# Substitutions in a minibinder against a DeoR-type helix-turn-helix protein

A phenylalanine, beside a tyrosine on the same helix, marked the site examined on the target, an HTH deoR-type domain-containing protein from Enterobacterales.

Target sequence: MARMATMKASRCRQRVTGQGERLIRLTMALFYGQTISVRYIIRQFDVSPRTARRDLTHLAFVLESAGPHRWRLAPSLKP

Starting 87-residue minibinder: MITEKMQKFLDKAFKEGLVDEEVYQYGKQFIALYKQLVEDGYDKYETRENQLLFIKEFLEFLYVYSKNEDLRKAAKEFYEEMKELLQ

Predicted starting complex, target first:
């Protein structure tokens, strides 16, 4: 029972969220005014810290600092 | 490119009164953000699936702020057209 549930959950996580989809979802969150962080990405998408940092790196060009380890959409991209 | 078609849709929606000026300006910023993402990550964002997802999110954004059923109908038609175009 526990092994089956654990294996099922692990497979779902590996298959559910590709980088493209995560970046699009993060873009929407930023556009709505959400600040993001490594912790936010891990929590929202159930990914490793390494994956979350890679996602942030891909988005860095549209981000500005919103405090320690937090980011928001750069002002030039908001109304 | 899909941004041109998205801009034409947004312009038409504004002209027809389906979105107000505030939503229109936000829609233009969404398109600008998409263009920036594509320029920096072209091979990760220019798949048919990712293009359609961006279009879907754009249209849902417009509907969330407008709450206009005529916009929803026009958006659905536009999405179907883009699915066909991007085969």
């Amino acid at each position: 029972m526990a092994r089956m549930a654990t294996m099922k959950a692990s497979r779902c996580r590996q298959r559910v969220t590709g980088q493209g989809e995560r970046l699009i979802r993060l873009t929407m969150a930023l556009f709505y005014g959400q600040t993001i962080s490594v912790r936010y990405i891990i929590r929202q998408f159930d990914v490793s810290p390494r994956t979350a940092r890679r996602d942030l790196t891909h988005l860095a060009f549209v981000l500005e600092s919103a405090g320690p380890h937090r980011w928001r959409l750069a002002p030039s991209l908001k109304p | 490119m899909i941004t041109e078609k998205m801009q034409k849709f947004l312009d038409k929606a504004f002209k027809e009164g389906l979105v107000d000026e505030e939503v229109y300006q936000y829609g233009k910023q969404f398109i600008a953000l998409y263009k920036q993402l594509v320029e920096d990550g072209y091979d990760k964002y220019e798949t048919r699936e990712n293009q359609l997802l961006f279009i879907k999110e754009f249209l849902e954004f417009l509907y969330v702020y407008s709450k206009n059923e005529d916009l929803r109908k026009a958006a659905k038609e536009f999405y179907e057209e883009m699915k066909e175009l991007l085969q």

All structures and binding effects were computed, and none was tested experimentally. Each variant was made from and compared with the template, the best design so far. Residues belong to the binder unless assigned to the target.

## 1. Position 65

Lysine was put in place of Tyr65, in helix 3 of the starting design, which had no reliable pose on the target. The predicted outcome was no real change in binding. The pose remained uncertain.

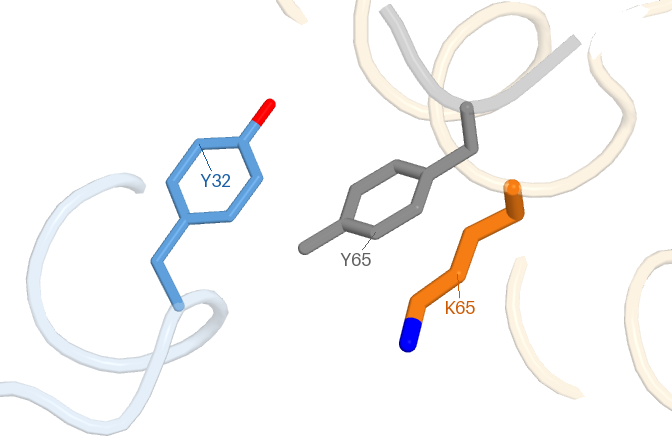
Lysine (orange) in place of Tyr65 (gray), with target Tyr32 (blue). Dashes in these pictures mark polar contacts in a single prediction; the discussion ignores those that don't recur across predictions.

## 2. Position 30

Aspartate was put in place of Phe30 in helix 2, whose contacts were undefined. This variant was predicted to bind less tightly than the template. No dependable pose was available to explain why.

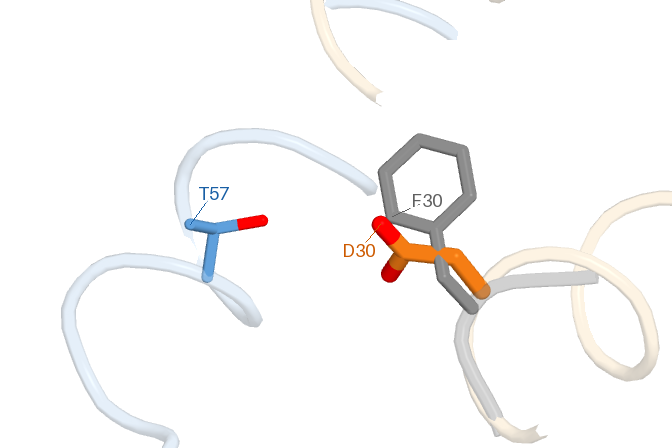
Aspartate in place of Phe30, binders superimposed, with target Thr57.

## 3. Position 61

Valine went in place of Phe61 in helix 3, also without defined contacts. After this substitution, the computed affinity was lower. The models were too uncertain to suggest a cause.

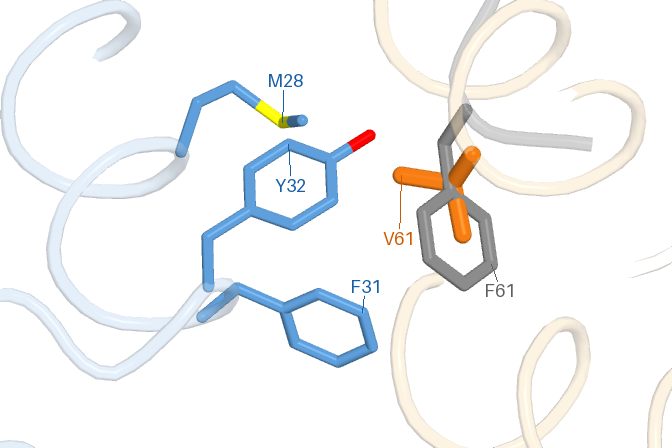
Valine in place of Phe61, with target Met28, Phe31 and Tyr32.

## 4. Positions 33 and 45

This variant carried valine in place of Leu33 (helix 2) and leucine in place of Tyr45 (the following loop); neither original residue had assignable contacts. The pair made the predicted interaction far stronger and was carried forward.

In a now credible pose, Val33 lay against target Thr27, Phe31, Phe61 and Val62, and Leu45 against target Gly20 and Ile24. Smaller nonpolar side chains may have allowed closer seating, although neither substitution was tested alone.

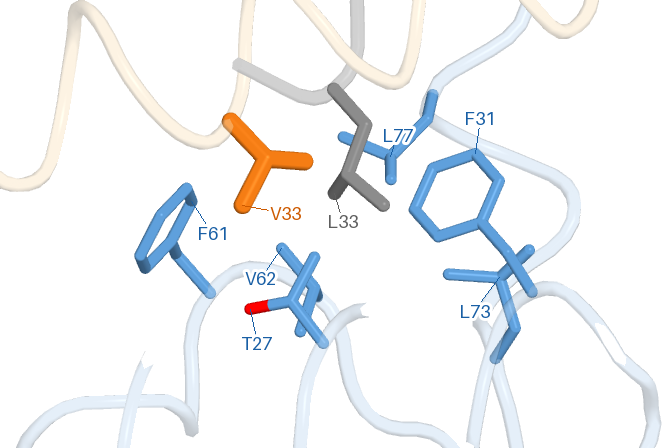
Valine in place of Leu33, with target Thr27, Phe31, Phe61 and Val62.

## 5. Positions 25 and 65

Tyrosine went in place of Gln25, which lacked a consistent contact, and tryptophan in place of Tyr65, which touched target Tyr32. Computationally, the variant bound unfavorably compared with the template. Tyr25 reached target Pro79, but Trp65 held no stable contact and Glu49 neared target Glu21. Lost aromatic packing or charge repulsion could have contributed.

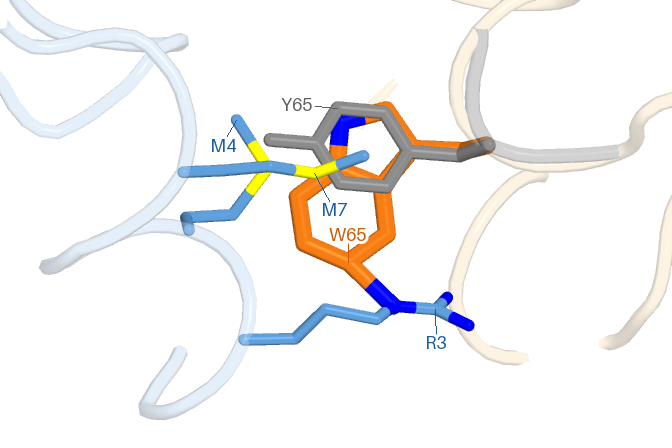
Tryptophan in place of Tyr65, binders superimposed, with target Arg3, Met4 and Met7.

## 6. Position 42

Isoleucine was put in place of Tyr42, a loop residue that touched target Gln19, Leu23 and His58 and hydrogen-bonded to that histidine. Predicted affinity stood above the template's, and the substitution was kept.

Ile42 retained those neighbors without the hydrogen bond. Leu37 shifted from target Phe61 to target His58, and Asn50 reached target Gly20. A compact hydrophobic fit apparently mattered more than the bond.

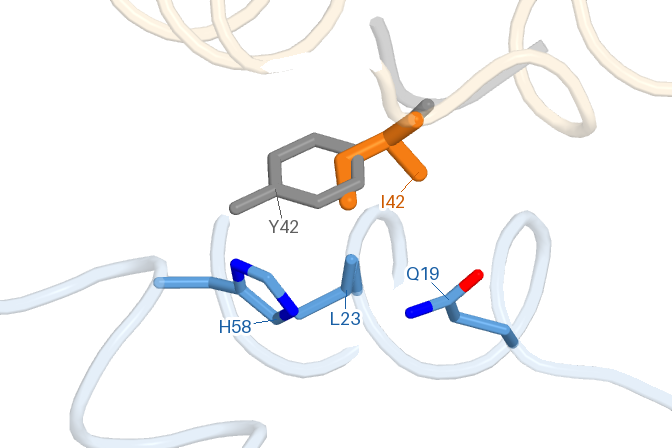
Isoleucine in place of Tyr42, with target Gln19, Leu23 and His58.

## 7. Position 26

Phenylalanine went in place of Tyr26, which rested on target Phe31 and Leu73 from helix 2. The modeled outcome was a loss of binding. Phe26 kept both partners, so local contacts did not explain the hydroxyl's value. Among shifts elsewhere, binder Phe61 left target Tyr32.

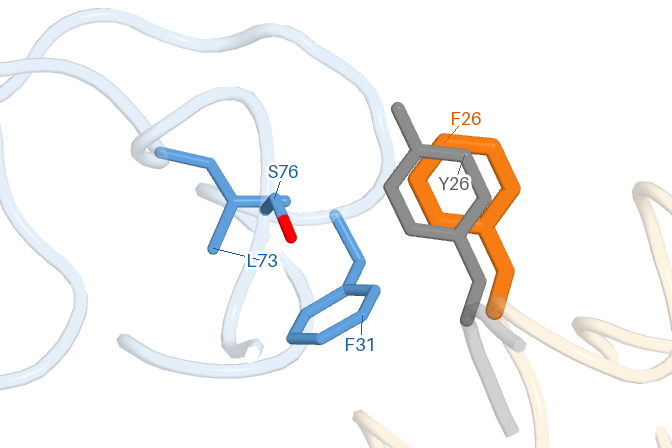
Phenylalanine in place of Tyr26, with target Phe31, Leu73 and Ser76.

## 8. Position 37

Lysine was put in place of Leu37, a helix 2 residue lying against target His58 and Leu59. This variant was predicted to bind far less tightly. No reliable pose remained, probably because burying a charge beside the target's leucine was costly.

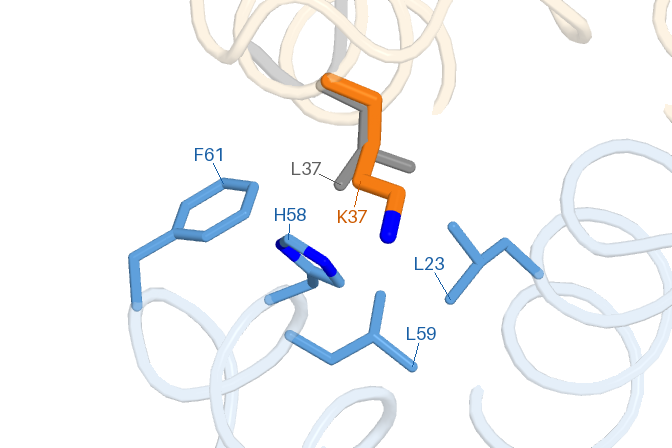
Lysine in place of Leu37, overlaid on the template pose, with target Leu23, His58, Leu59 and Phe61.

## 9. Positions 45 and 60

Proline went in place of Leu45, which covered target Gly20 and Ile24, and aspartate in place of Glu60, which grazed target Tyr32. Afterward, the computed affinity was far lower. Asp60 still grazed that tyrosine, whereas Pro45 had no lasting contact and Leu37 left target His58. Proline, which removes reach and constrains the backbone, was the likelier cause but was not isolated.

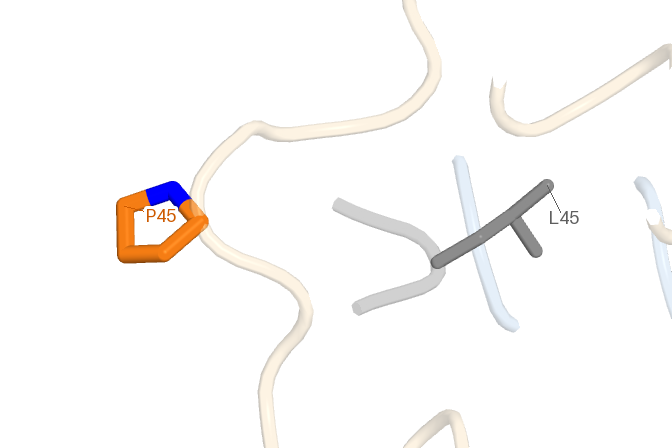
Proline in place of Leu45, binders superimposed.

## 10. Positions 25 and 55

Glutamate went in place of Gln25, which now touched target Pro79, and valine in place of Ile55, which had no regular target partner. Together they made the predicted interaction neither stronger nor weaker. Neither new residue consistently met the target, suggesting that both positions were peripheral to binding. The template was unchanged.

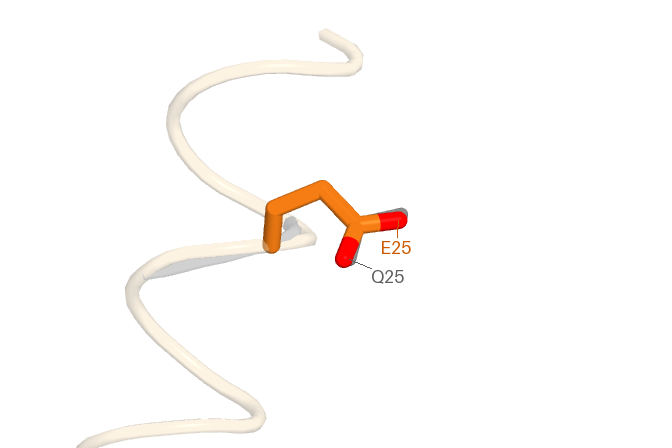
Glutamate in place of Gln25, binders superimposed.

## 11. Position 53

Valine was put in place of Leu53, which contacted target Glu21 and Ile24 from helix 3. Computationally, the variant bound very unfavorably compared with the template. Val53 reached only target Ile24, and Asn50 lost target Gly20. Valine was probably too short, and new contacts elsewhere, including a hydrogen bond from Asp40 to target His58, did not compensate.

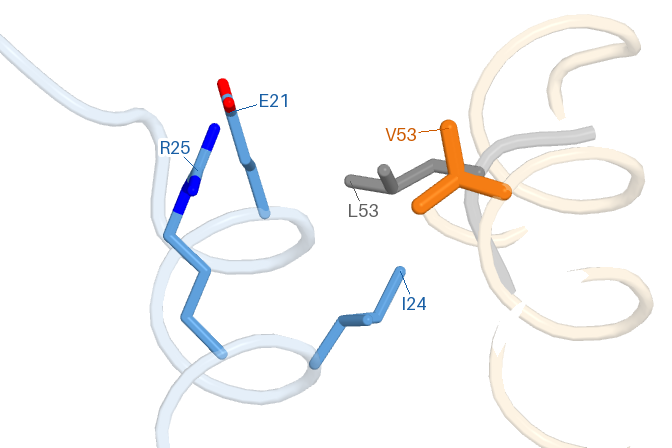
Valine in place of Leu53, with target Glu21, Ile24 and Arg25.

## 12. Positions 36 and 42

Arginine went in place of both Gln36, which touched target Phe61, and Ile42, which touched target Gln19, Leu23 and His58. Predicted affinity stood below the template's.

Arg36 kept its neighbor and hydrogen-bonded to the backbone of target Lys78 and Pro79. Arg42 hydrogen-bonded to target His58 but lost target Gln19. The added bonds may not have repaid the cost of stripping water from the charged groups.

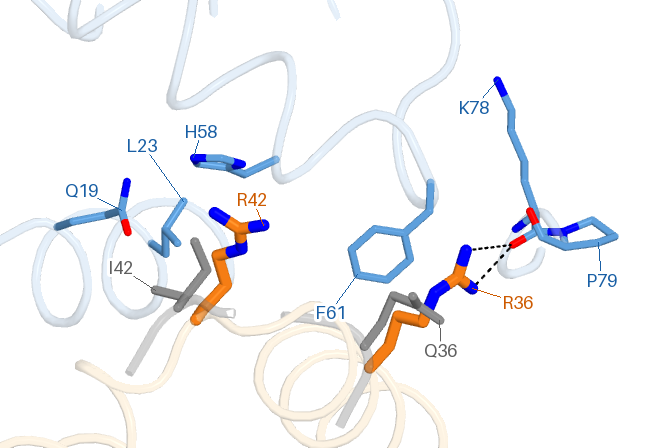
Arginine in place of Gln36 and Ile42, with target Gln19, Leu23, His58, Phe61, Lys78 and Pro79.

## 13. Positions 42 and 64

Serine went in place of Ile42, again beside target Gln19, Leu23 and His58, and leucine in place of Val64, which touched target Tyr32. The predicted outcome was a loss of binding. Leu64 kept that contact, but Ser42 only brushed target Leu23 and His58. Reduced loop packing was a plausible cause, though the substitutions were not separated.

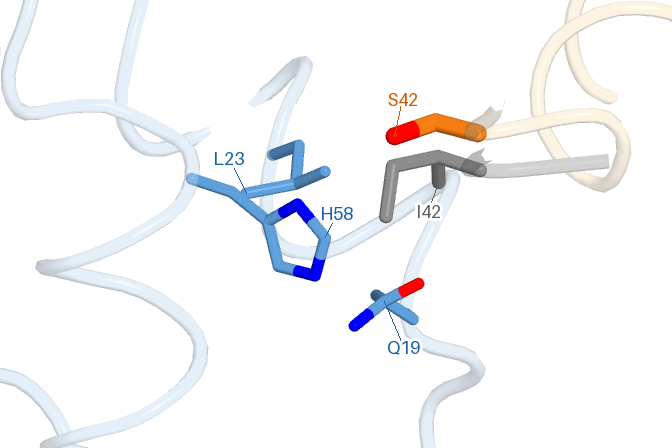
Serine in place of Ile42, with target Gln19, Leu23 and His58.

## 14. Position 50

Tyrosine was put in place of Asn50, a helix 3 residue against target Gly20 and Ile24. This variant was expected to bind less tightly. Tyr50 traded target Ile24 for target Glu21, while Leu37 lost target His58 and Leu59 and Asp40 met that histidine. The bulky ring may have displaced the neighboring packing.

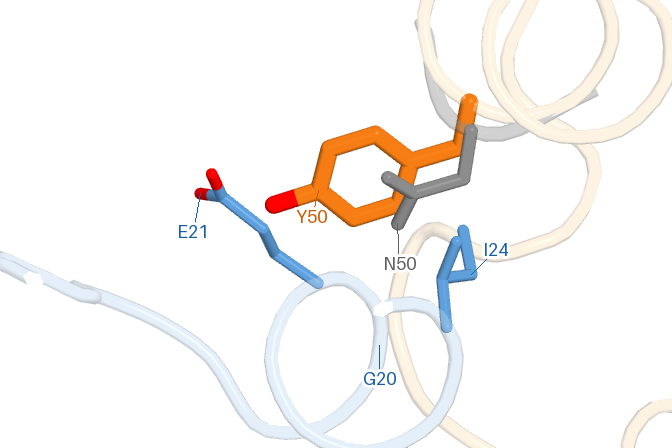
Tyrosine in place of Asn50, with target Gly20, Glu21 and Ile24.

## 15. Position 33

Lysine went in place of Val33, which sat on target Thr27 and Phe31. After this substitution, the modeled affinity was far lower. The binder could no longer be placed reliably, suggesting that this largely nonpolar patch could not accommodate a long, charged side chain.

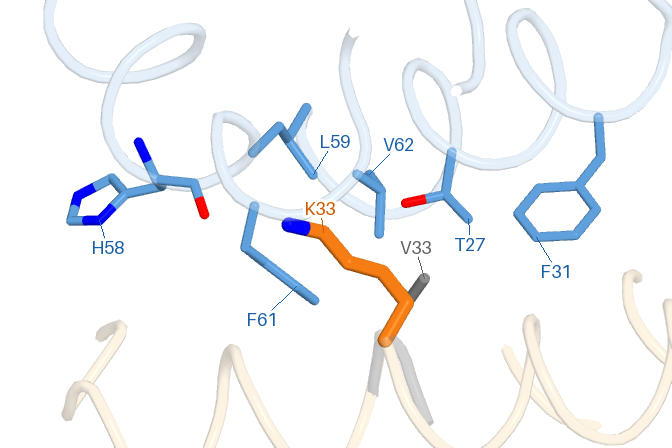
Lysine in place of Val33, overlaid on the template pose, with target Thr27, Phe31, Phe61 and Val62.

## 16. Position 30

Alanine was put in place of Phe30, which now contacted target Met28 and Phe31. This made the predicted interaction stronger, and the variant became the template.

Ala30 touched only target Phe31, but binder Phe61 reached target Met28, Tyr34 met target Ile24, and Asp43 formed a backbone hydrogen bond with target Gln19. Leu37 lost target His58, and Asn50 lost target Gly20. Removing the ring may have relieved crowding. Aspartate, tried on an earlier template, was also smaller but added a charge and suits helices less well.

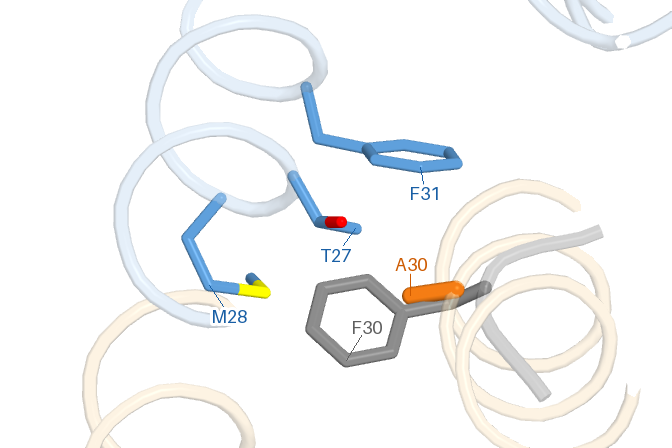
Alanine in place of Phe30, with target Thr27, Met28 and Phe31.

## 17. Positions 22 and 53

Lysine went in place of Glu22, which touched target Pro79, and phenylalanine in place of Leu53, which touched target Glu21, Ile24 and Arg25. Computationally, the variant bound comparably to the template, which was retained.

Phe53 kept the same partners, while Lys22 had no consistent one. Restored packing by Leu37 and Asn50 may have offset losses at Tyr34 and Asp43 and of the salt bridge between Glu57 and target Arg25.

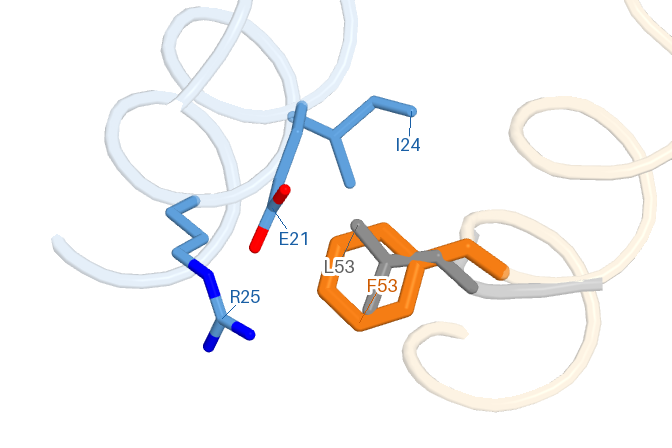
Phenylalanine in place of Leu53, with target Glu21, Ile24 and Arg25.

## The resulting design and its interface

The best design was variant 16, predicted to bind far better than the start. It carried alanine in place of Phe30, valine in place of Leu33, isoleucine in place of Tyr42 and leucine in place of Tyr45.

Final sequence: MITEKMQKFLDKAFKEGLVDEEVYQYGKQAIAVYKQLVEDGIDKLETRENQLLFIKEFLEFLYVYSKNEDLRKAAKEFYEEMKELLQ

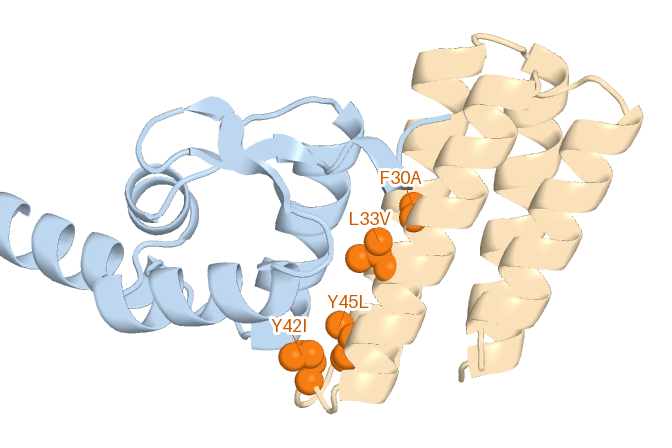
The whole complex, with the target pale blue, the binder pale orange and substituted side chains as orange spheres.

The predictions favored a mostly nonpolar face built from helices 2 and 3 and their connecting loop. Around target Phe31, they preferred small residues at 30 and 33 and tyrosine over phenylalanine at 26. Along target Leu23 and Ile24, they favored aliphatic side chains at 37, 42 and 45, modest bulk at 50, and at least leucine's reach at 53. Binder Phe61, Val64 and Tyr65 gathered at target Tyr32, and Glu57 paired with target Arg25, although these preferences were less well established.

The models disfavored charge at 30, 33 and 37, shortening at 53 and a large ring at 50, as well as variants that gave up loop packing, even in exchange for hydrogen bonds.